# Reading a binding site one substitution at a time: a nanobody on a Bacillales transcriptional regulator

A helical aspartate stands out on this target, a transcriptional regulator from Bacillales, of which the sequence below may be a single domain. It offers a negative charge beside a lysine and an asparagine, within reach of a greasy patch of isoleucine, leucine and methionine. A binder here has to satisfy both charge and grease.

The structures and the binding changes are both computed, coming from a structure prediction model's judgement of each variant's interface, not from measurement. Whether any of these designs really binds is unknown.

Target sequence: MKAQIQKAFSYQQLIDMMYIAKDGSISKRRVKILSMTGDSFQAYCFLRHKKRTFKMDNVLSVMPVIHRERQII

Starting nanobody: EVQLVESGGGLVQAGGSLGLSCSASGLISSLLVVGWYRQAPGKQREFVARILRSGRLEYADTVKGRFTISRDNAKNTVYLQMNSLKPEDTAVYYCSSITSLVERYWGQGTLVTVSS

Here is the predicted structure of the unmutated complex.
């Protein structure tokens, strides 16, 4: 998982990720990774329109956002 | 689909210890997350402990230092060792898993009663 997140950061790739919160809830997050520090990363969350810090270990899956018609960033 | 079956619940005195087990119908090594939740009467279900795919262990603050989660892939079993039990630990304990398809499954639960 860390390698997938590092690759998305290096290419500035927009991703969809499934993330598990501390309370055990699972959510889908569309994010652009801004920085990586140790076992965490900071990303802009497009759903919330905010910067957020995420733990890499809590990322359950990563999918690149593939542009089909047009993409609004 | 994953079936989860908890066992090991029962009555124990405060300060005592109890071990819970959770057997899975599929390989636990293929699961993204395995863990334990609990629900006391009249309360919301709360997180207790989990093992992430990386092997990282996470605990609720209320159980740190007293509870230990582990797994044995050969026996296909997840364990919760509970030490220094308090009456506030009385609850139905649920095993839970998240599959590689990011689907959550629950066991039926096992009752733990801690008496003073």
């Amino acid at each position: 998982m860390k390698a997938q997140i590092q690759k998305a950061f290096s290419y500035q790739q927009l991703i969809d990720m499934m993330y598990i919160a501390k309370d055990g809830s699972i959510s889908k997050r569309r994010v652009k990774i801004l920085s990586m520090t140790g076992d965490s990363f900071q990303a802009y969350c497009f759903l919330r329109h905010k910067k957020r810090t995420f733990k890499m270990d809590n990322v359950l899956s990563v999918m690149p956002v593939i542009h089909r018609e047009r993409q609004i960033i | 689909e994953v079936q989860l079956v908890e066992s090991g619940g029962g009555l124990v005195q405060a300060g005592g210890s109890l071990g819970l087990s959770c057997s899975a119908s599929g390989l636990i090594s293929s699961l993204l997350v395995v863990g334990w939740y609990r629900q006391a009467p009249g309360k919301q279900r709360e997180f207790v402990a989990r093992i992430l795919r990386s092997g990282r262990l996470e605990y609720a603050d209320t159980v740190k230092g007293r509870f230990t989660i582990s797994r044995d892939n050969a026996k296909n079993t997840v364990y919760l060792q509970m030490n220094s039990l308090k009456p506030e630990d009385t609850a139905v304990y649920y095993c839970s898993s998240i599959t590689s398809l990011v689907e959550r499954y629950w066991g039926q639960g096992t009752l733990v009663t801690v008496s003073s």

Residues are numbered sequentially along each chain. The aspartate is D57, its neighbors are K55 and N58, and the greasy patch is M18, I20, I26 and L60. Each step alters the reference, the best design so far, and its substitutions are carried forward only if predicted binding improves. Try to answer each question before reading on.

## Step 1: V33→L, R50→M, R56→K

Q: In the binder, V33 (CDR1) packs on target I20. R50 (CDR2) also packs there and hydrogen-bonds to the backbone of A21, while R56 (CDR2) packs on D57 with K55 close by. Please excuse the basic question, but what does changing them to L33, M50 and K56 do to affinity for the target?

A: Reduces it, by a large predicted margin, so the reference stays. The model finds no dependable placement for the new side chains. Methionine is uncharged and a poor hydrogen-bonder, so M50 probably gives up the link to A21, but the three changes can't be separated.

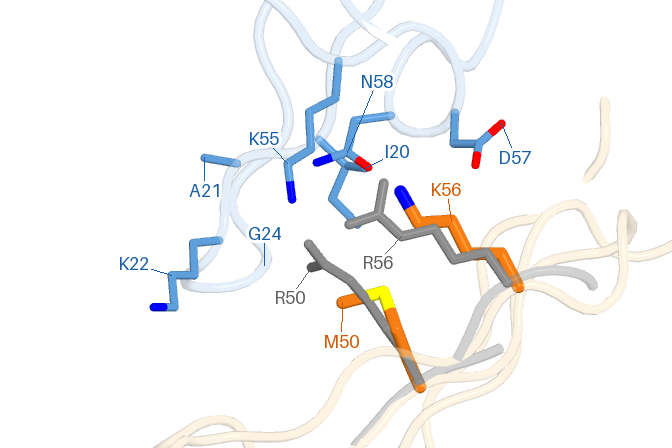
Binder R50→M and R56→K near target I20, A21, K22, G24, K55, D57 and N58, laid onto the earlier design's pose, with old side chains gray, new ones orange and target residues blue. Throughout, dashed lines are the polar contacts of just the one model drawn; the text counts only contacts that most of the models share.

## Step 2: V33→L, L52→H

Q: V33 returns, still against I20, now paired with L52 (CDR2), which packs on D57. True or false: relative to the reference, V33→L with L52→H would favor binding to the target.

A: False; predicted binding is essentially unaffected, and neither change is kept. L33 still packs on I20, and H52 stays on D57 while adding a hydrogen bond to its backbone. Elsewhere I98 loses I26. Gains and losses may simply offset each other.

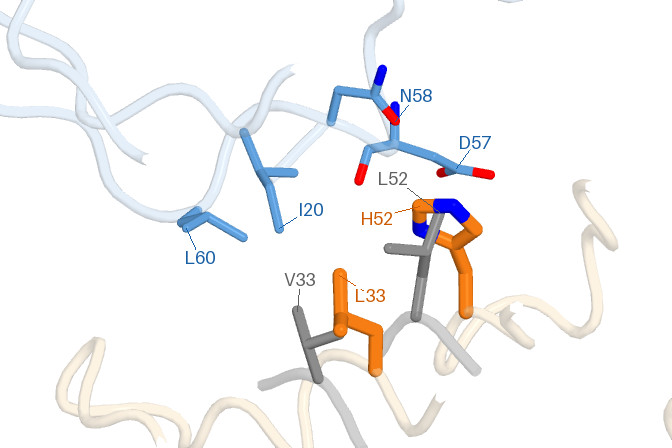
Binder L52→H and V33→L near target I20, D57, N58 and L60.

## Step 3: L52→G, S54→D, R56→T

Q: These three CDR2 residues all meet D57: L52 and R56 pack on it, and S54 hydrogen-bonds to it. If you tried G52, D54 and T56 together in the binder, what outcome for binding would you anticipate?

A: A decline, and a large one by prediction; the reference is unchanged. No reliable contacts can be read for the new residues. One plausible factor is D54, which would set a second negative charge near D57, though the trio hides each member's share.

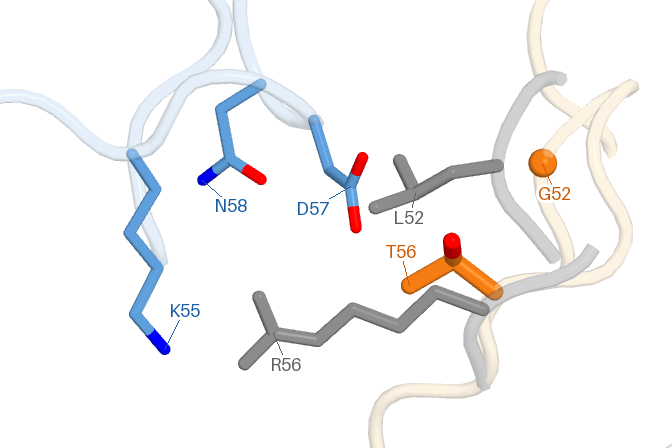
Binder R56→T and L52→G near target K55, D57 and N58, laid onto the earlier design's pose.

## Step 4: L57→T, E58→D

Q: Further along CDR2, L57 has no steady contact with the target, and E58 only grazes K55 and N58. Does L57→T with E58→D improve binding, or is it a liability?

A: It's a liability, with predicted binding plainly weaker, so both are dropped. The model doesn't settle on a pose for either residue. The old contacts are too slight to explain the loss.

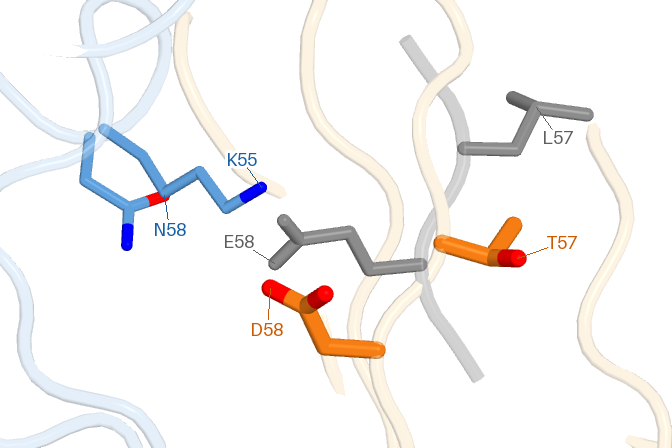
Binder E58→D and L57→T near target K55 and N58.

## Step 5: R50→E

Q: R50 is now changed alone. It packs on I20 and hydrogen-bonds to the backbone of A21. Does R50→E weaken or strengthen binding to the target?

A: Weakens, in the model's estimate, and plainly so; R50 remains. With a single substitution, the loss belongs to this position. Glutamate is shorter and reverses the charge, so it probably can't stand in for arginine, although its own contacts are too uncertain to read.

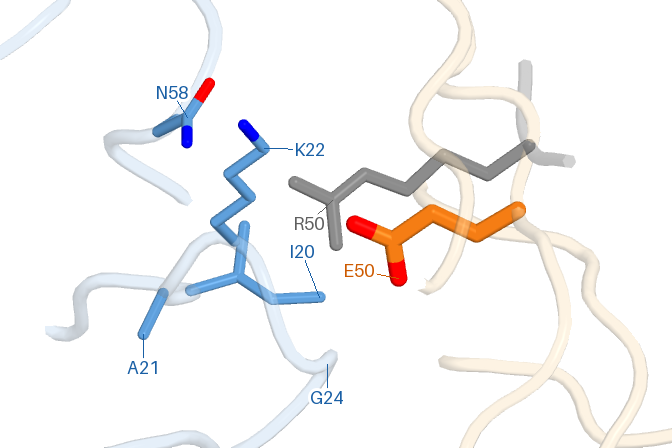
Binder R50→E near target I20, A21, K22, G24 and N58.

## Step 6: I98→L, R104→T

Q: In CDR3, I98 packs on I26 and L60, and R104 hydrogen-bonds to the backbone of G24. Does the variant with I98→L and R104→T represent an improvement in binding to the target?

A: No, a regression, and a large one by prediction. The reference holds. Threonine is much shorter than arginine, so the G24 bond is likely lost, but the new pose is too unsure to confirm that or to divide the blame.

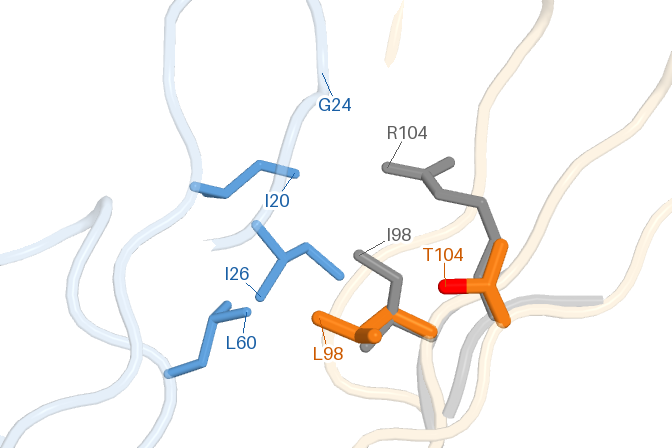
Binder I98→L and R104→T near target I20, G24, I26 and L60, laid onto the earlier design's pose.

## Step 7: L32→I, S54→V

Q: L32 (CDR1) packs on L60, and S54 (CDR2) hydrogen-bonds to D57. Please excuse another basic question, but what do L32→I and S54→V together do to affinity?

A: They reduce it, with a large predicted drop, and neither is kept. Valine's side chain can't hydrogen-bond, so the tie to D57 presumably goes. The model commits to no pose here, and I32 may also contribute.

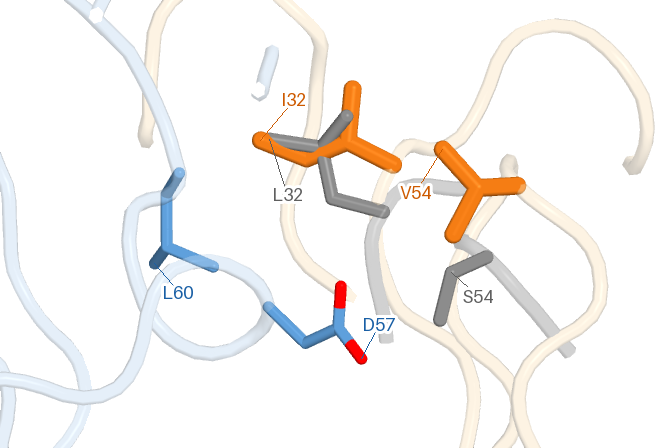
Binder L32→I and S54→V near target D57 and L60.

## Step 8: L32→S, I98→V

Q: L32 still packs on L60, and I98 on both I26 and L60. True or false: relative to the reference, trimming them to S32 and V98 would favor binding to the target.

A: True, according to the prediction, and plainly so. Both substitutions are carried forward. S32 has no steady contact and V98 keeps only I26, while R56 gains a hydrogen bond to N58. That gain may help, but the contacts don't fully explain the result, and the pair shares the credit.

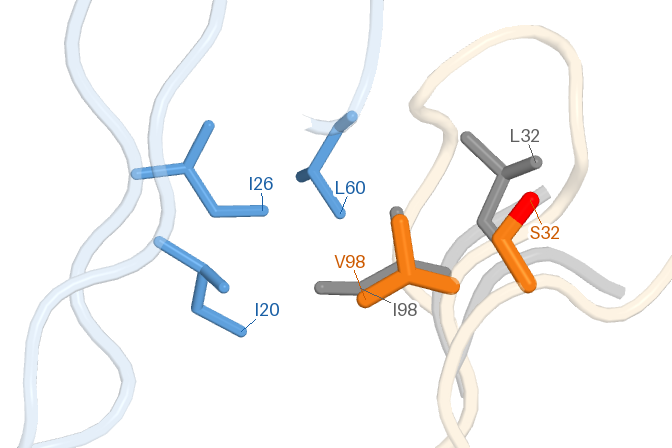
Binder I98→V and L32→S near target I20, I26 and L60.

## Step 9: R53→G, S54→G, R56→Q

Q: In the new reference, R53 (CDR2) hydrogen-bonds to the backbone of L60 and S54 to D57. R56 forms a salt bridge with D57 and a hydrogen bond to N58, with K55 still close. If you tried G53, G54 and Q56, what outcome for binding would you anticipate?

A: A decline, predicted to be large; the reference keeps all three originals. Glutamine is uncharged, so it can't maintain the salt bridge to D57. That is a likely part of the loss, not a proven one, since the variant's contacts are unresolved.

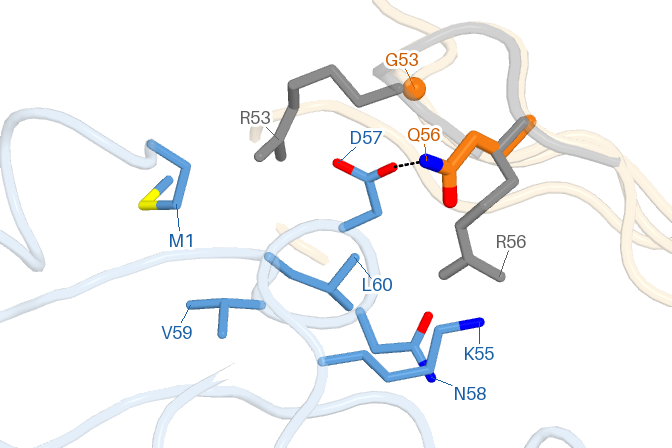
Binder R56→Q and R53→G near target M1, K55, D57, N58, V59 and L60.

## Step 10: R50→K, R53→L, S54→D

Q: R50 now packs on I20 and K22 and bonds to the backbone of A21. R53 and S54 hold L60's backbone and D57, as before. Do K50, L53 and D54 together improve binding, or are they a liability?

A: They're a liability, with predicted binding far weaker, and the reference stands. D54 again places like charge near D57, a reasonable suspect. No trustworthy pose emerges, and the effect of K50 can't be judged from this mixture.

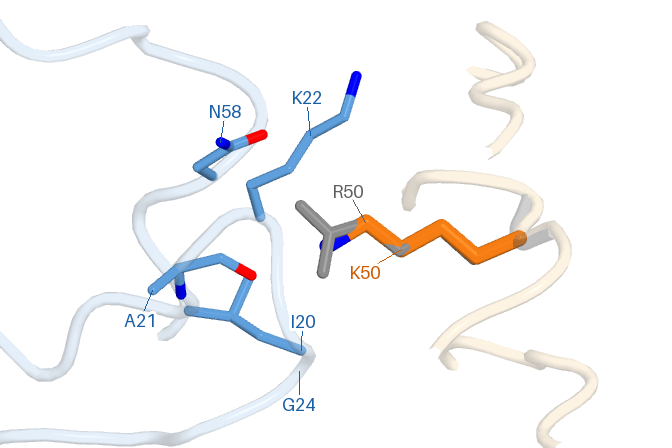
Binder R50→K near target I20, A21, K22, G24 and N58, laid onto the earlier design's pose.

## Step 11: R104→M

Q: R104 (CDR3) is tested by itself, giving up its hydrogen bond to the backbone of G24. Does R104→M weaken or strengthen binding to the target?

A: Neither; it's steady by prediction, and R104 stays in the reference. The binder shifts its pose. M104 packs on I26, and S32 and V33 reach L60, while Y37, F47 and R50 lose contacts with G24, D23 and I20. New greasy contact probably compensates for the lost polar one.

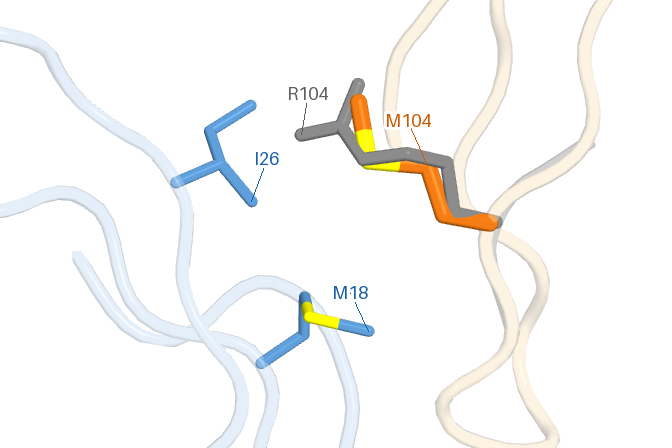
Binder R104→M near target M18 and I26, with the old binder laid onto the new pose.

## Step 12: L52→F

Q: L52 (CDR2) packs on D57. Does the variant with L52→F, and nothing else, represent an improvement in binding to the target?

A: Yes, a plain improvement in the prediction, and F52 joins the reference. It packs on both D57 and N58, and V98 regains L60, though R50 no longer packs on I20. The larger aromatic ring likely covers more of the helix, and the credit here is isolated.

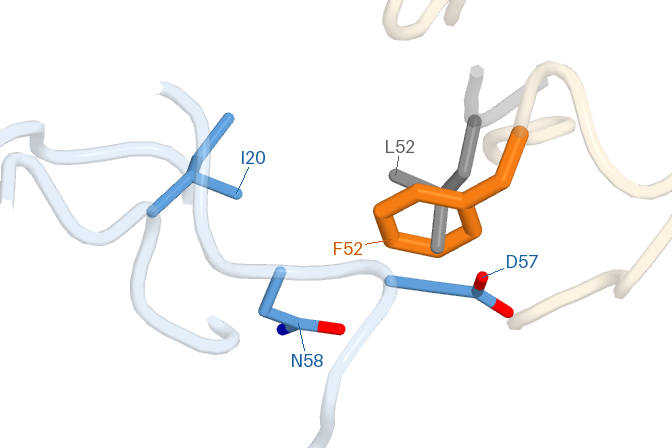
Binder L52→F near target I20, D57 and N58.

## Step 13: L57→I, E103→I

Q: Neither L57 (CDR2) nor E103 (CDR3) has a steady contact with the target. What would you expect L57→I with E103→I to do to affinity?

A: Leave it alone, the model suggests, so the reference isn't updated. Both isoleucines also lack steady contact, which fits the flat result.

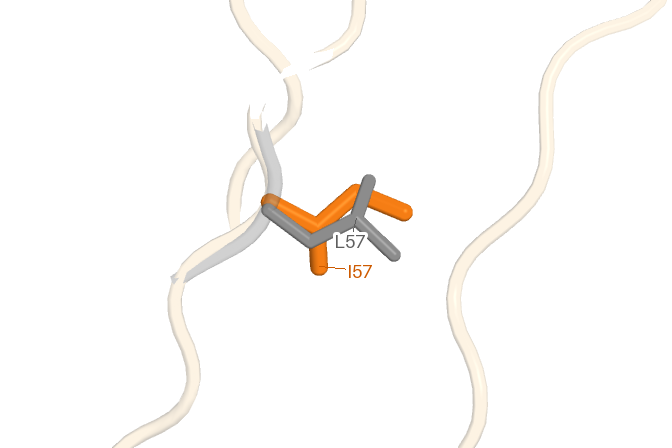
Binder L57→I, with no target residue close enough to be drawn.

## Step 14: F52→L, S54→N, V102→N

Q: F52 packs on D57 and N58, S54 hydrogen-bonds to D57, and V102 (CDR3) packs on M18, I26 and L60. True or false: relative to the reference, L52, N54 and N102 would favor binding.

A: False; they are predicted to disfavor it strongly, and none is adopted. N102 would put a polar side chain against three greasy residues, a likely cost. Still, the placement is unresolved and three changes are entangled.

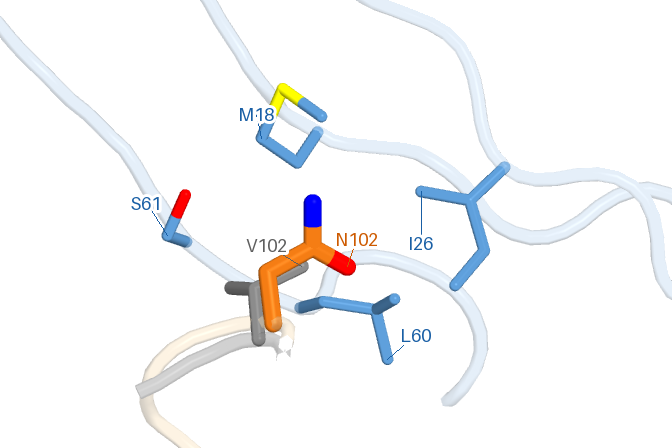
Binder V102→N near target M18, I26, L60 and S61, laid onto the earlier design's pose.

## Step 15: V33→E, R50→K

Q: V33 now only brushes I20, while R50 packs on K22 and bonds to the backbone of A21. If you tried E33 with K50, what outcome for binding would you anticipate?

A: A decline, again large by prediction, and the reference is kept. Here the contacts are readable: E33 packs on I20, and K50 holds the backbones of A21 and K22. Contact alone doesn't explain the loss, but a charged glutamate against isoleucine is a plausible cost.

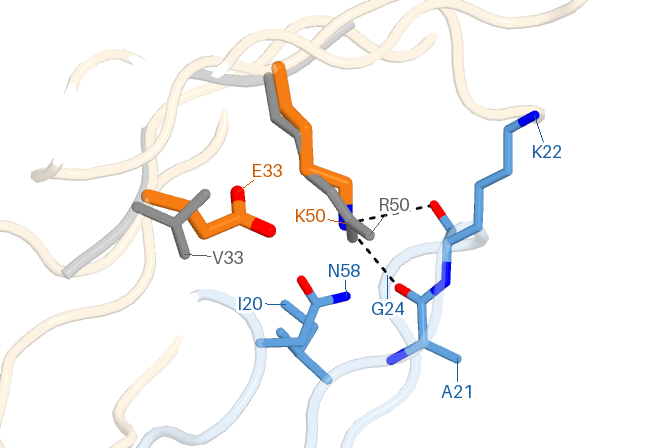
Binder R50→K and V33→E near target I20, A21, K22, G24 and N58.

## Step 16: L101→Y, E103→I

Q: L101 and E103, both in CDR3, have no steady contact with the target. Does L101→Y with E103→I improve binding, or is it a liability?

A: Neither; it's neutral by prediction, and the reference is unchanged. Y101 and I103 also find no steady contact. Binder K64 comes near target K22, a like-charge approach with no visible net effect.

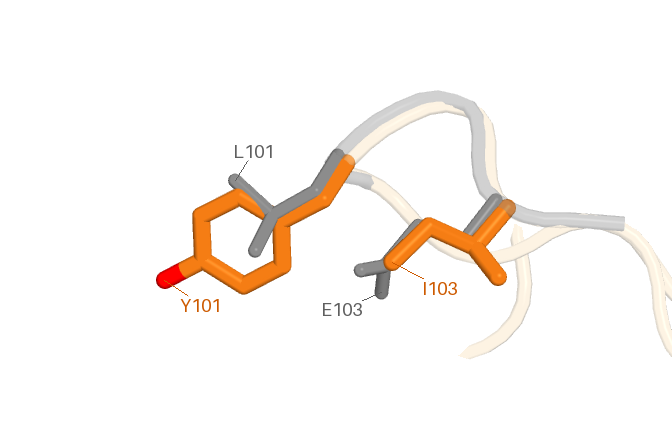
Binder L101→Y and E103→I, with no target residue close enough to be drawn.

## Step 17: R50→K, L57→I, E58→D

Q: R50 packs on K22 and bonds to A21's backbone, L57 has no steady contact, and E58 barely meets N58. Does changing them to K50, I57 and D58 weaken or strengthen binding to the target?

A: Strengthens, plainly, in the model's view, and all three are carried forward. K50 packs on I20 and bonds to the backbones of A21 and K22, D58 lightly meets K22 and N58, and V33 and F52 both pack on I20. The fuller cover of I20 may help, but the trio shares the credit.

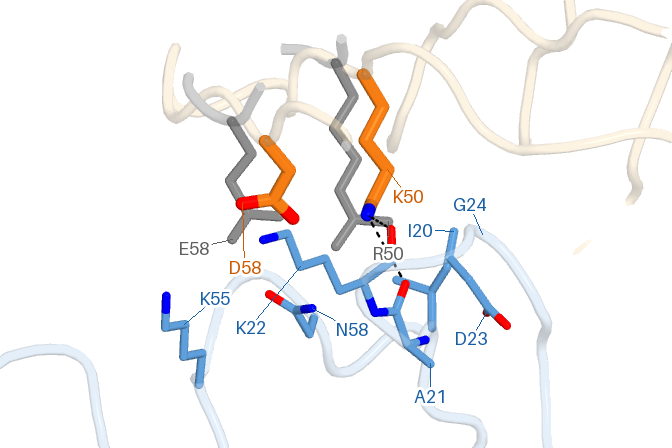
Binder R50→K and E58→D near target I20, A21, K22, D23, G24, K55 and N58.

## Step 18: K50→R, E103→R

Q: K50 packs on I20 and bonds to the backbones of A21 and K22, while E103 has no steady contact. Does the variant with K50→R and E103→R represent an improvement in binding to the target?

A: No; predicted binding is neither better nor worse, so K50 and E103 remain. R50 keeps A21 and packs on K22, and R56 packs on D57, but V33 loses I20, F47 loses K22 and V102 loses I26. Lysine and arginine share a positive charge, which may be why the exchange costs little.

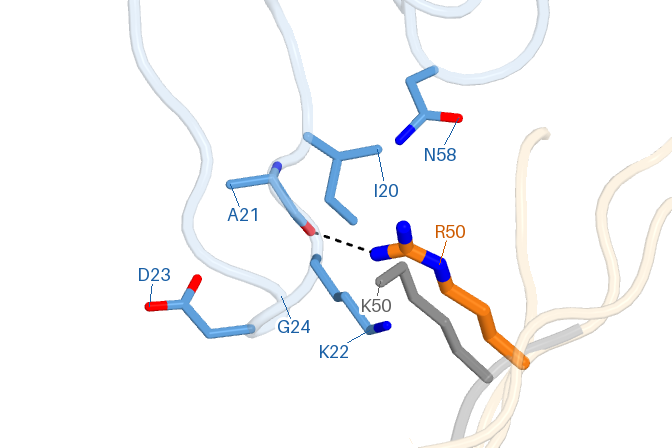
Binder K50→R near target I20, A21, K22, D23, G24 and N58.

## The overall best

The best design is the reference from step 17, carrying L32→S, R50→K, L52→F, L57→I, E58→D and I98→V. Its predicted binding is far better than the starting design's.

Final nanobody: EVQLVESGGGLVQAGGSLGLSCSASGLISSLSVVGWYRQAPGKQREFVAKIFRSGRIDYADTVKGRFTISRDNAKNTVYLQMNSLKPEDTAVYYCSSVTSLVERYWGQGTLVTVSS

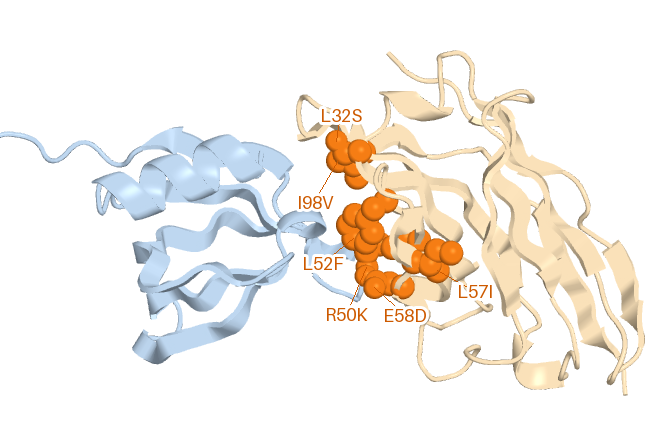
The whole final complex, with the target pale blue, the binder pale orange and the side chains that differ from the start shown as orange spheres.

## What this target wants from a binder

Around D57, the predictions favor an aromatic at binder position 52, the clearest single gain. They also favor keeping S54 and R56, which hydrogen-bond and salt-bridge to D57. Every replacement tried at either position came with a large predicted loss, but always alongside other changes, so their individual importance remains probable, not shown. Aspartate at 54 looks especially unpromising beside D57.

By I20 and A21, position 50 suits a long, positively charged side chain. Lysine and arginine appear interchangeable, while glutamate alone is predicted to hurt. Position 33 should probably stay greasy: leucine was tolerated in one pairing, and glutamate is suspect.

Against M18, I26 and L60, the predictions favor compact, greasy side chains at 98 and 102, with valine at both in the best design. Avoiding polar residues at 102 is sensible but untested in isolation. At 104, arginine's bond to G24 seems replaceable, since methionine did as well.

Positions 101 and 103, which lack steady contact, look like poor places to seek gains. Position 57 also lacks contact and accepts isoleucine, but its threonine variant, paired with D58, was predicted to be worse.